# Nanobody edits against a glyoxalase-family protein

The target is a glyoxalase/fosfomycin resistance/dioxygenase domain-containing protein from Bacillota.

Target sequence: MILGVHHISFIVSSEKCVEFYKILGFTEFYRKERAYDLIILLEGYGIQLELFVDPRHPKRAEAMDEPLGLRHMAFKVANIECEIERLSNACNLQLDHELQVDKISADWIGERYVFIRDLDGNVVELHE

Starting nanobody, numbered sequentially rather than by an antibody scheme: EVQLVESGGGLVQPGGSLRLSCAASGFKSAFYIMAWFRQAPGKEREGVSGIRSYDDATYYADSVKGRFTISSDNAKNTVYLQMNSLRPEDTAVYYCARRPFGLKINLIPSDYKYWGKGTLVTVSS

Computed backbone of the complex, before any changes:
């Protein structure tokens, strides 16, 4: 019997990108350096993130060239504008990085959402 | 690779008008605050006006309220400052600046990360 989602796994180019997910609210609980990469495990919101830090991988394709497969994670938020303010200022202060934020849109049933991107261009959705 | 470029400065008589432009390039966020600051010789840089990108909310320093108007043209990635009823005390170098998005528009220079090189406005007979 499936009991739930255990983790989501992906590759990032640097620990700076891992810090972005800590700014989102995840907490690091494990790390291991391997010969070719660094594994960092984060936890938050009832799931784990398994991050492989390895800058040798190709960059993600732009939206118009999206491959088949998973598109993005979406996080439930209380208010999009408040989260954009918090995340934009934290990314600027802690990462010296301007958060990429798209225009707010409505989903298929009229609920508000917005796309942001991590430092490697991976899409993260904030959904009310 | 991000850049802010001001233009439109010059010499104008008291009571005259000028329109400043700030062209932005290389920025990837739809959520930001743009502002105009100015610095007269021997004085600290002071805030003039700001505009918030997503709803075009505006803010003005008391010294320019009713005389200056900030606006944006998102299609051109450009912010404008229309300066009317100019006075000698408006003489300064005017700077365009950009900061991360905030719910309130403040005009505190240390909150702004990106700055243009400035354009000189001289109000004199």
């Amino acid at each position: 019997m499936i009991l739930g989602v255990h983790h989501i796994s992906f590759i990032v180019s640097s620990e700076k990108c891992v810090e972005f997910y800590k700014i989102l609210g995840f907490t690091e609980f494990y790390r291991k350096e391997r010969a070719y990469d660094l594994i960092i495990l984060l936890e938050g919101y009832g799931i784990q993130l398994e991050l492989f830090v390895d800058p040798r991988h190709p960059k993600r394709a732009e939206a118009m060239d999206e491959p088949l497969g998973l598109r993005h994670m979406a996080f439930k938020v209380a208010n999009i504008e408040c989260e954009i303010e918090r995340l934009s200022n934290a990314c600027n202060l802690q990462l010296d990085h301007e958060l990429q934020v798209d225009k707010i849109s409505a989903d298929w049933i009229g609920e508000r959402y917005v796309f942001i991107r991590d430092l490697d261009g991976n899409v993260v959705e904030l959904h009310e | 690779e991000v850049q802010l470029v001001e233009s439109g400065g010059g010499l104008v008589q008291p009571g005259g008008s000028l329109r400043l432009s700030c062209a932005a390039s290389g920025f990837k966020s739809a959520f930001y605050i743009m502002a105009w600051f100015r610095q007269a010789p021997g004085k600290e840089r002071e805030g003039v006006s700001g505009i918030r990108s997503y709803d075009d909310a505006t803010y003005y320093a008391d010294s320019v309220k009713g005389r200056f108007t900030i606006s944006s043209d998102n299609a051109k990635n450009t912010v404008y400052l229309q300066m009317n009823s100019l006075r000698p005390e408006d003489t300064a170098v005017y700077y365009c600046a950009r900061r991360p998005f905030g719910l309130k528009i403040n005009l505190i220079p240390s909150d702004y990360k990106y700055w243009g090189k400035g354009t000189l406005v001289t109000v004199s007979s």

All structures and binding outcomes here are computed predictions, not measurements.

1. What does F31T/F101Q do to the starting nanobody? It becomes far less likely to bind, by the model. In the parent sequence, Phe31 of CDR1 rests on the target's Ile84, Val101 and Ile104, while Phe101 of CDR3 meets its Glu81, Ile84 and Glu85. Polar replacements probably cover this largely hydrophobic patch poorly, though the variant cannot be placed reliably. Both edits are dropped.

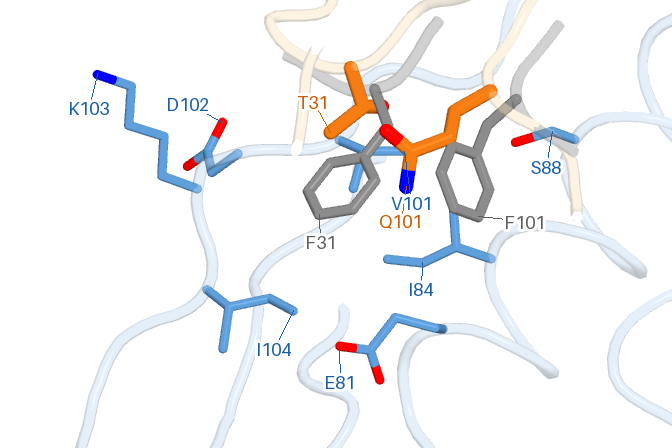
F31T/F101Q is overlaid on the parent's pose, with old side chains gray, new ones orange and target residues, including Ile84, Val101 and Ile104, blue. The close-ups each come from a single predicted structure, whose polar contacts are dashed; the discussion ignores those that don't recur across predictions.

2. How does Y54F/L103F fare? The model makes binding far less likely, so the parent sequence stays. Tyr54 in CDR2 touches target Glu81, and Leu103 in CDR3 lies against target Glu81 and Glu85, its backbone hydrogen-bonded to the latter. The lost hydroxyl or the added bulk could be responsible, but there is no dependable pose to inspect.

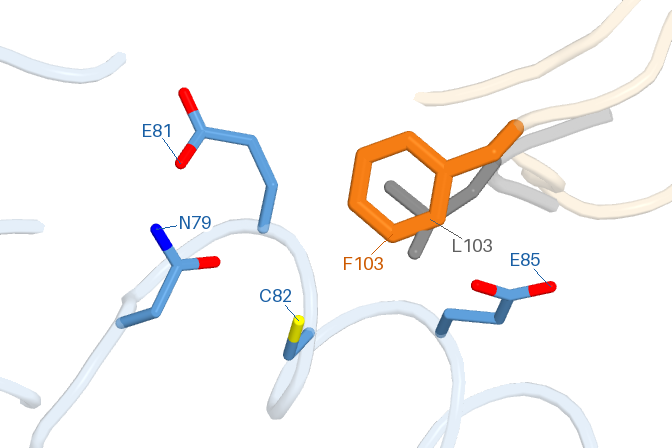
L103F is shown beside target Asn79, Glu81, Cys82 and Glu85.

3. What follows from P100Y/G102S in CDR3? This variant is more likely to bind, by the model, and becomes the parent sequence. Tyr100 keeps proline's contacts with target Ser88 and Asn92 and adds packing and a hydrogen bond to Asn89. Ser102 hydrogen-bonds to target Glu85, which glycine only grazes. These gains seem to outweigh the losses, including binder Arg99's bond to target Asn89, though neither edit is tested alone.

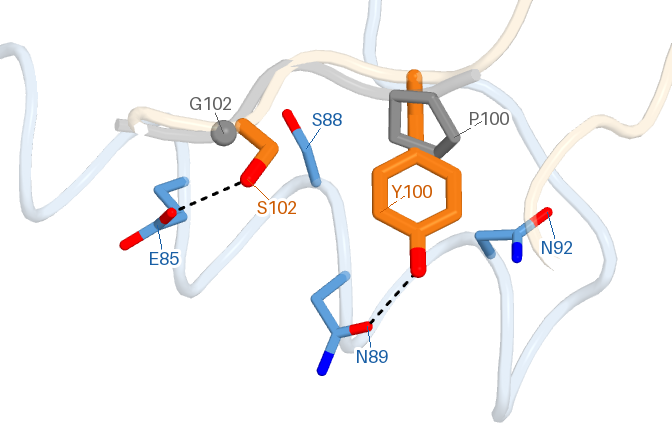
P100Y/G102S appears with target Glu85, Ser88, Asn89 and Asn92.

4. Where does Y100P/K113A leave the design? Predicted binding becomes more likely, and both edits are carried forward alongside Ser102. Pro100 lies against target Ser88, Asn89 and Asn92, while Ala113 in CDR3 gives up lysine's salt bridge and hydrogen bond with target Asp96. Meanwhile, binder Arg99 and the Phe101 backbone regain bonds to target Asn89, and binder Ser29 again meets target Glu98. That recovered network may be worth more than the salt bridge.

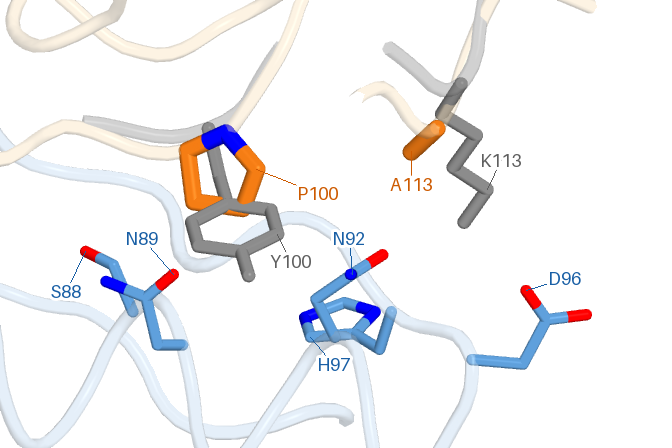
Y100P/K113A is drawn with target Ser88, Asn89, Asn92 and Asp96.

5. What happens with R98K/R99K? By the model, the nanobody is far less likely to bind, and both CDR3 arginines stay. Arg98 forms a salt bridge with target Glu98, and Arg99 hydrogen-bonds to target Asn89. The variant has no trustworthy pose. Since lysine preserves the charge, arginine's reach or its several hydrogen-bond donors probably matter at one or both positions.

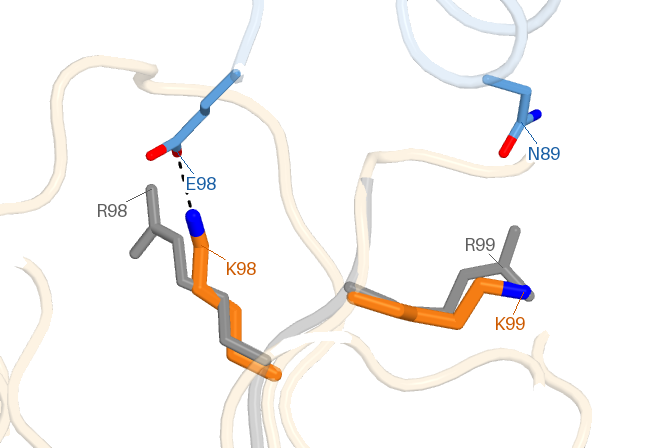
R98K/R99K is shown near target Asn89 and Glu98.

6. How does P100V/F101Y compare with the parent sequence? It is modelled as far less likely to bind and is discarded. Binder Pro100 and Phe101 together cover a target helix from Glu81 to Asn92. Valine frees a backbone that proline restrains, and tyrosine may bring a hydroxyl too near target Ile84. Both explanations are tentative, because the variant's placement is uncertain.

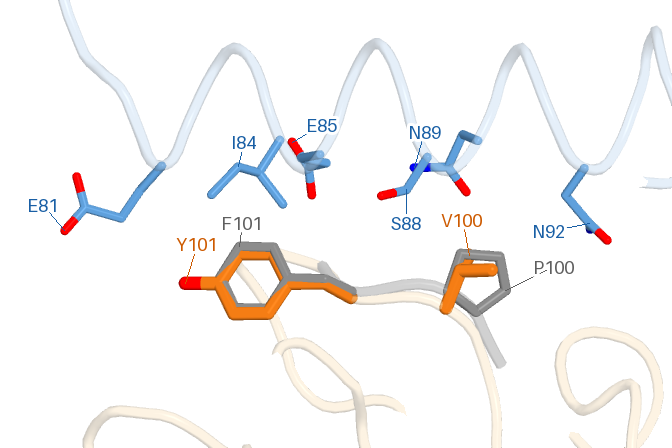
P100V/F101Y appears beside target Ile84, Glu85, Ser88, Asn89 and Asn92.

7. What is the effect of K28S/F31I in CDR1? Binding is less likely, by the model, and neither edit is kept. Ser28 touches target Gln100 just as lysine does. Ile31 still meets target Val101 and Ile104 but misses Ile84, suggesting that it cannot span the patch as phenylalanine does.

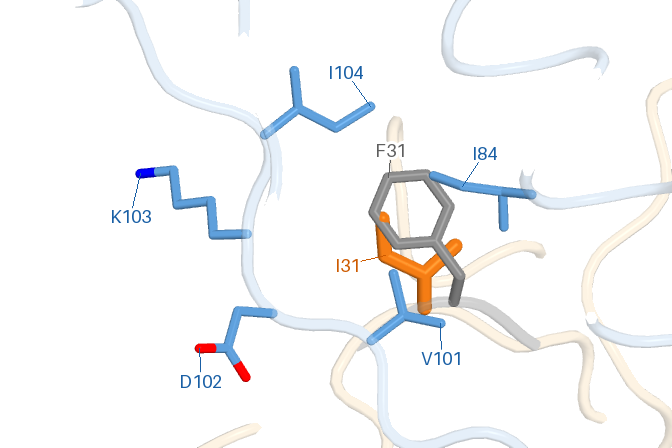
F31I is drawn among target Ile84, Val101 and Ile104.

8. What does F31L/Y54H bring? The model rates this variant less likely to bind, leaving the parent sequence unchanged. Leu31 retains phenylalanine's hydrophobic partners. Tyr54 in the parent hydrogen-bonds to target Glu81 and rests against it and Ile104, whereas His54 hardly reaches Glu81. Binder Pro100 also loses contact with target Asn89. Those losses or a looser fit of leucine could explain the decline.

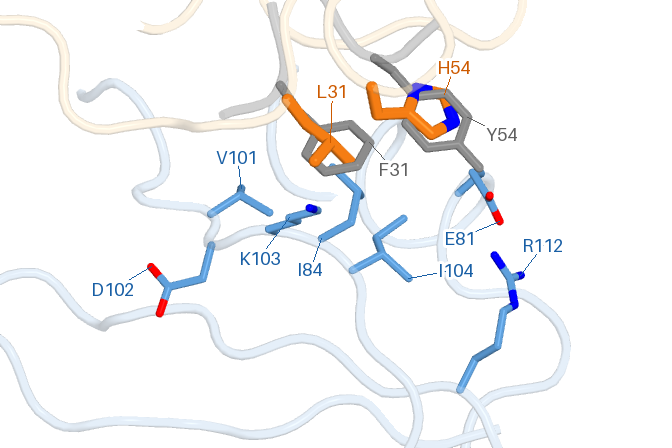
F31L/Y54H is shown with target Glu81, Ile84, Val101 and Ile104.

9. How does the nanobody respond to F27L/F31T? Its modelled chance of binding falls sharply, and the edits are set aside. Phe27 in CDR1 only brushes target Glu98, while Phe31 covers the hydrophobic patch. As in trial 1, a variant carrying Thr31 has no convincing pose, which casts suspicion on that small polar residue, although each trial includes another edit.

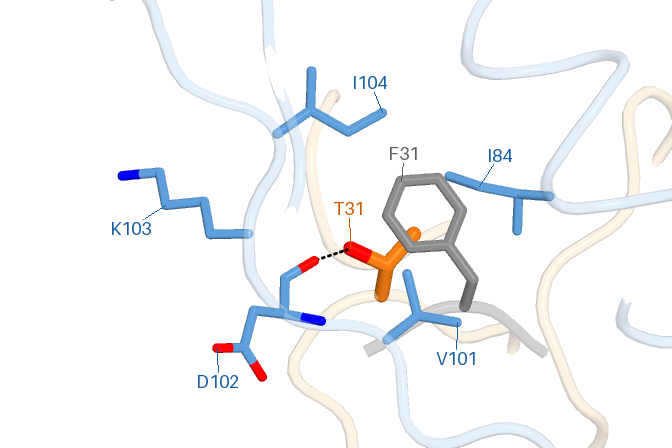
F31T appears near target Ile84, Val101 and Ile104.

10. What comes of L103Y/A113V in CDR3? The result is less likely to bind, by the model, and is not retained. Tyr103 keeps the backbone bond to target Glu85 but trades packing there for contacts with Glu81 and Cys82 and a hydrogen bond to Asn79. Val113 settles against target Asn92. CDR1 gains contacts with target Glu98, yet binder Ser29 loses its bond to the target's Leu99 backbone, and binder Tyr54 leaves target Ile104. The new contacts apparently fail to repay the old ones.

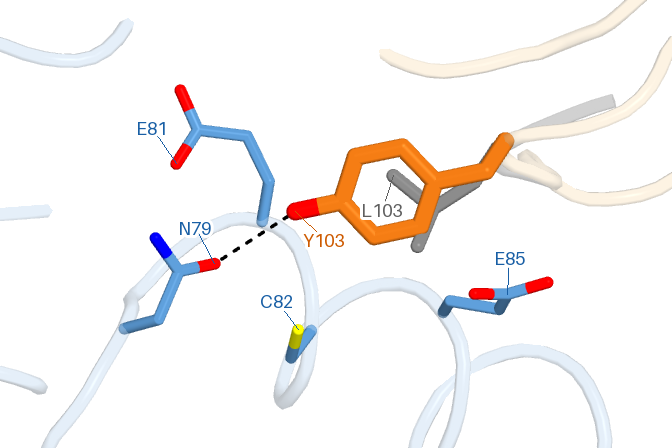
L103Y is drawn beside target Asn79, Glu81, Cys82 and Glu85.

11. How does P100T/F101L turn out? Binding is predicted to be far less likely, so the parent sequence stands. Pro100 and Phe101 pack along the target helix, but their replacements cannot be located with confidence. Together with trial 6, this suggests a need for proline's rigidity, phenylalanine's shape or both.

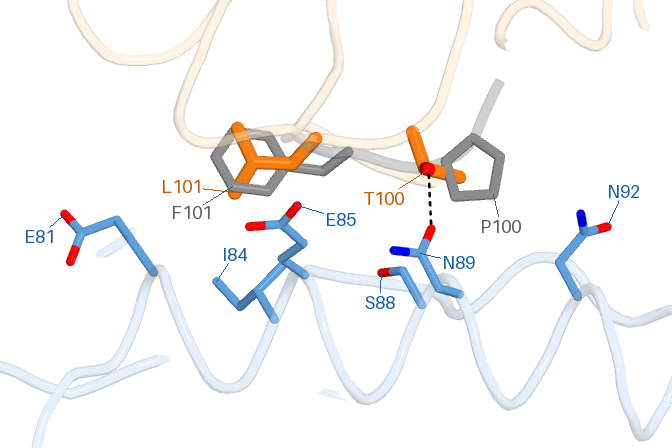
P100T/F101L is shown with target Ile84, Glu85, Ser88, Asn89 and Asn92.

12. What does A30V/Y114N change? It leaves the design far less likely to bind, by the model, and is rejected. Ala30 in CDR1 makes a backbone-to-backbone hydrogen bond with target Val101 and nestles against Asp102 and Lys103. Val30 merely skims them, and binder Ser29's bond to target Leu99 disappears, so the branched side chain may push the backbones apart. Asn114 in CDR3 loses tyrosine's faint contact with target Glu98 and could also contribute.

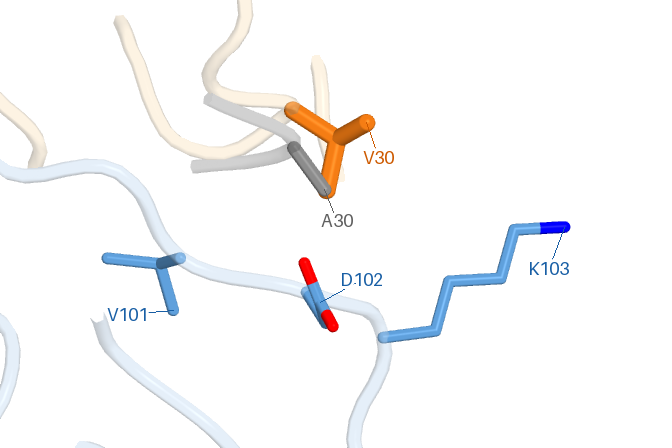
A30V appears beside target Val101, Asp102 and Lys103.

13. What results from K28T/Y54N? The model finds this variant more likely to bind, and it becomes the parent sequence. Thr28 keeps lysine's contact with target Gln100. Asn54 abandons tyrosine's contacts with target Glu81 and Ile104 and finds no lasting partner. The contacts do not explain the gain.

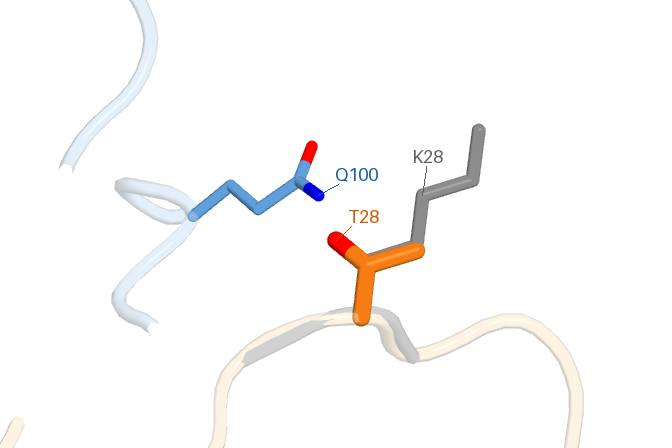
K28T is drawn next to target Gln100.

14. How does F31L/K104E affect the design? By the model, binding is far less likely, and both edits are dropped. Leu31 still touches target Ile84, Val101 and Ile104, but binder Ser29 loses a bond to the Val101 backbone. In CDR3, Lys104 and its replacement Glu104 both graze target Glu85. Repulsion between the glutamates may explain why this decline is larger than in trial 8, though the parent sequences also differ.

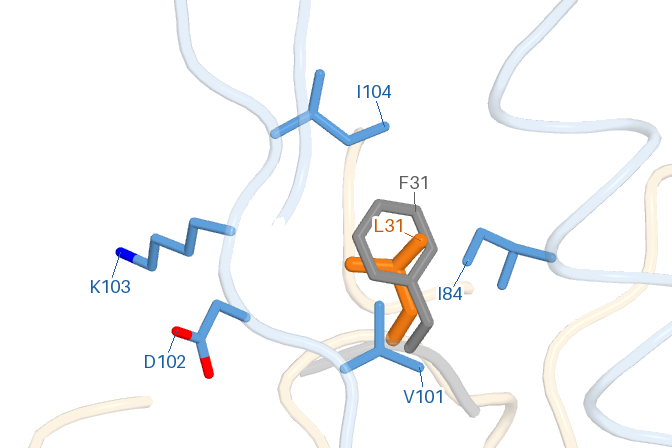
F31L is shown among target Ile84, Val101 and Ile104.

15. What does S29V/R98H do? The variant is far less likely to bind in the prediction, so the parent sequence is kept. Ser29 in CDR1 hydrogen-bonds to the target backbone at Leu99 and Val101, and Arg98 in CDR3 pairs with target Glu98. Valine has no hydroxyl, and histidine is shorter than arginine and mostly uncharged. Both anchors are plausibly weakened, though no reliable pose confirms it.

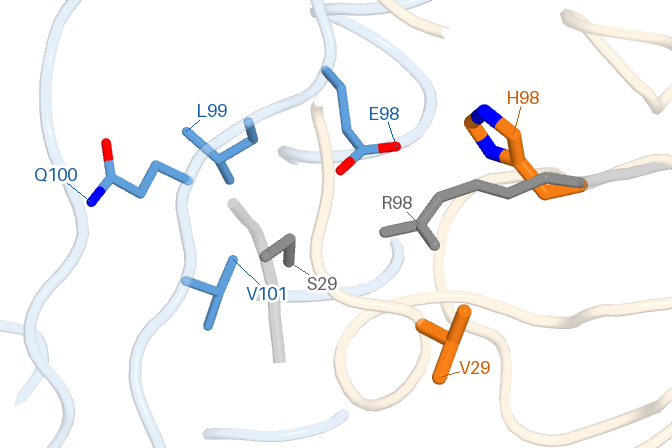
S29V/R98H is overlaid on the parent's pose beside target Glu98, Leu99, Gln100 and Val101.

The best design comes from trial 13 and carries K28T/Y54N/G102S/K113A. By the model, it is far more likely to bind than the starting nanobody, and its interface is predicted with confidence.

Final sequence: EVQLVESGGGLVQPGGSLRLSCAASGFTSAFYIMAWFRQAPGKEREGVSGIRSNDDATYYADSVKGRFTISSDNAKNTVYLQMNSLRPEDTAVYYCARRPFSLKINLIPSDYAYWGKGTLVTVSS

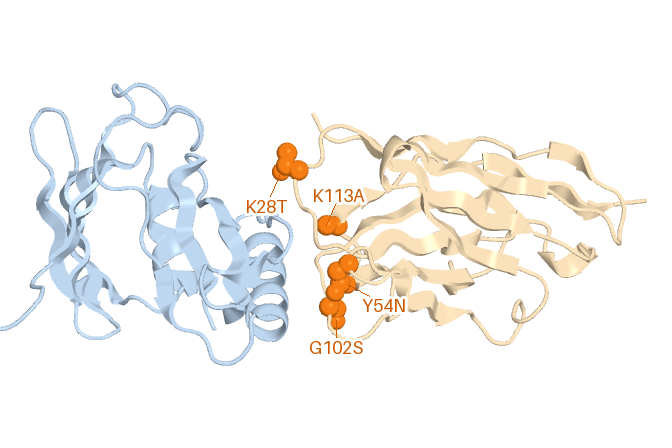
The final complex shows the target in pale blue, the binder in pale orange and the side chains that differ from the start as orange spheres.

The predictions favor a binder that holds the target's Glu98 to Ile104 loop with CDR1 and its Glu81 to Asn92 helix with CDR3. In CDR1, that means a small hydrogen-bonding Ser29, a compact Ala30 that lets the backbones meet, and an aromatic Phe31 across the hydrophobic patch, with Thr28 accepted beside target Gln100. In CDR3, they favor long Arg98 and Arg99 side chains reaching target Glu98 and Asn89, rigid Pro100 and nonpolar Phe101 along the helix, and a Ser102 hydroxyl and aliphatic Leu103 at target Glu85. The binder's Tyr54 contacts and Lys113 salt bridge appear dispensable.

Because the edits come in pairs, these preferences for single positions remain inferences. The predictions argue against shrinking binder Phe31, placing branched residues at 29 or 30, shortening the arginines, replacing Pro100 and Phe101 together, putting an aromatic ring at 103, or adding negative charge at 104 near target Glu85.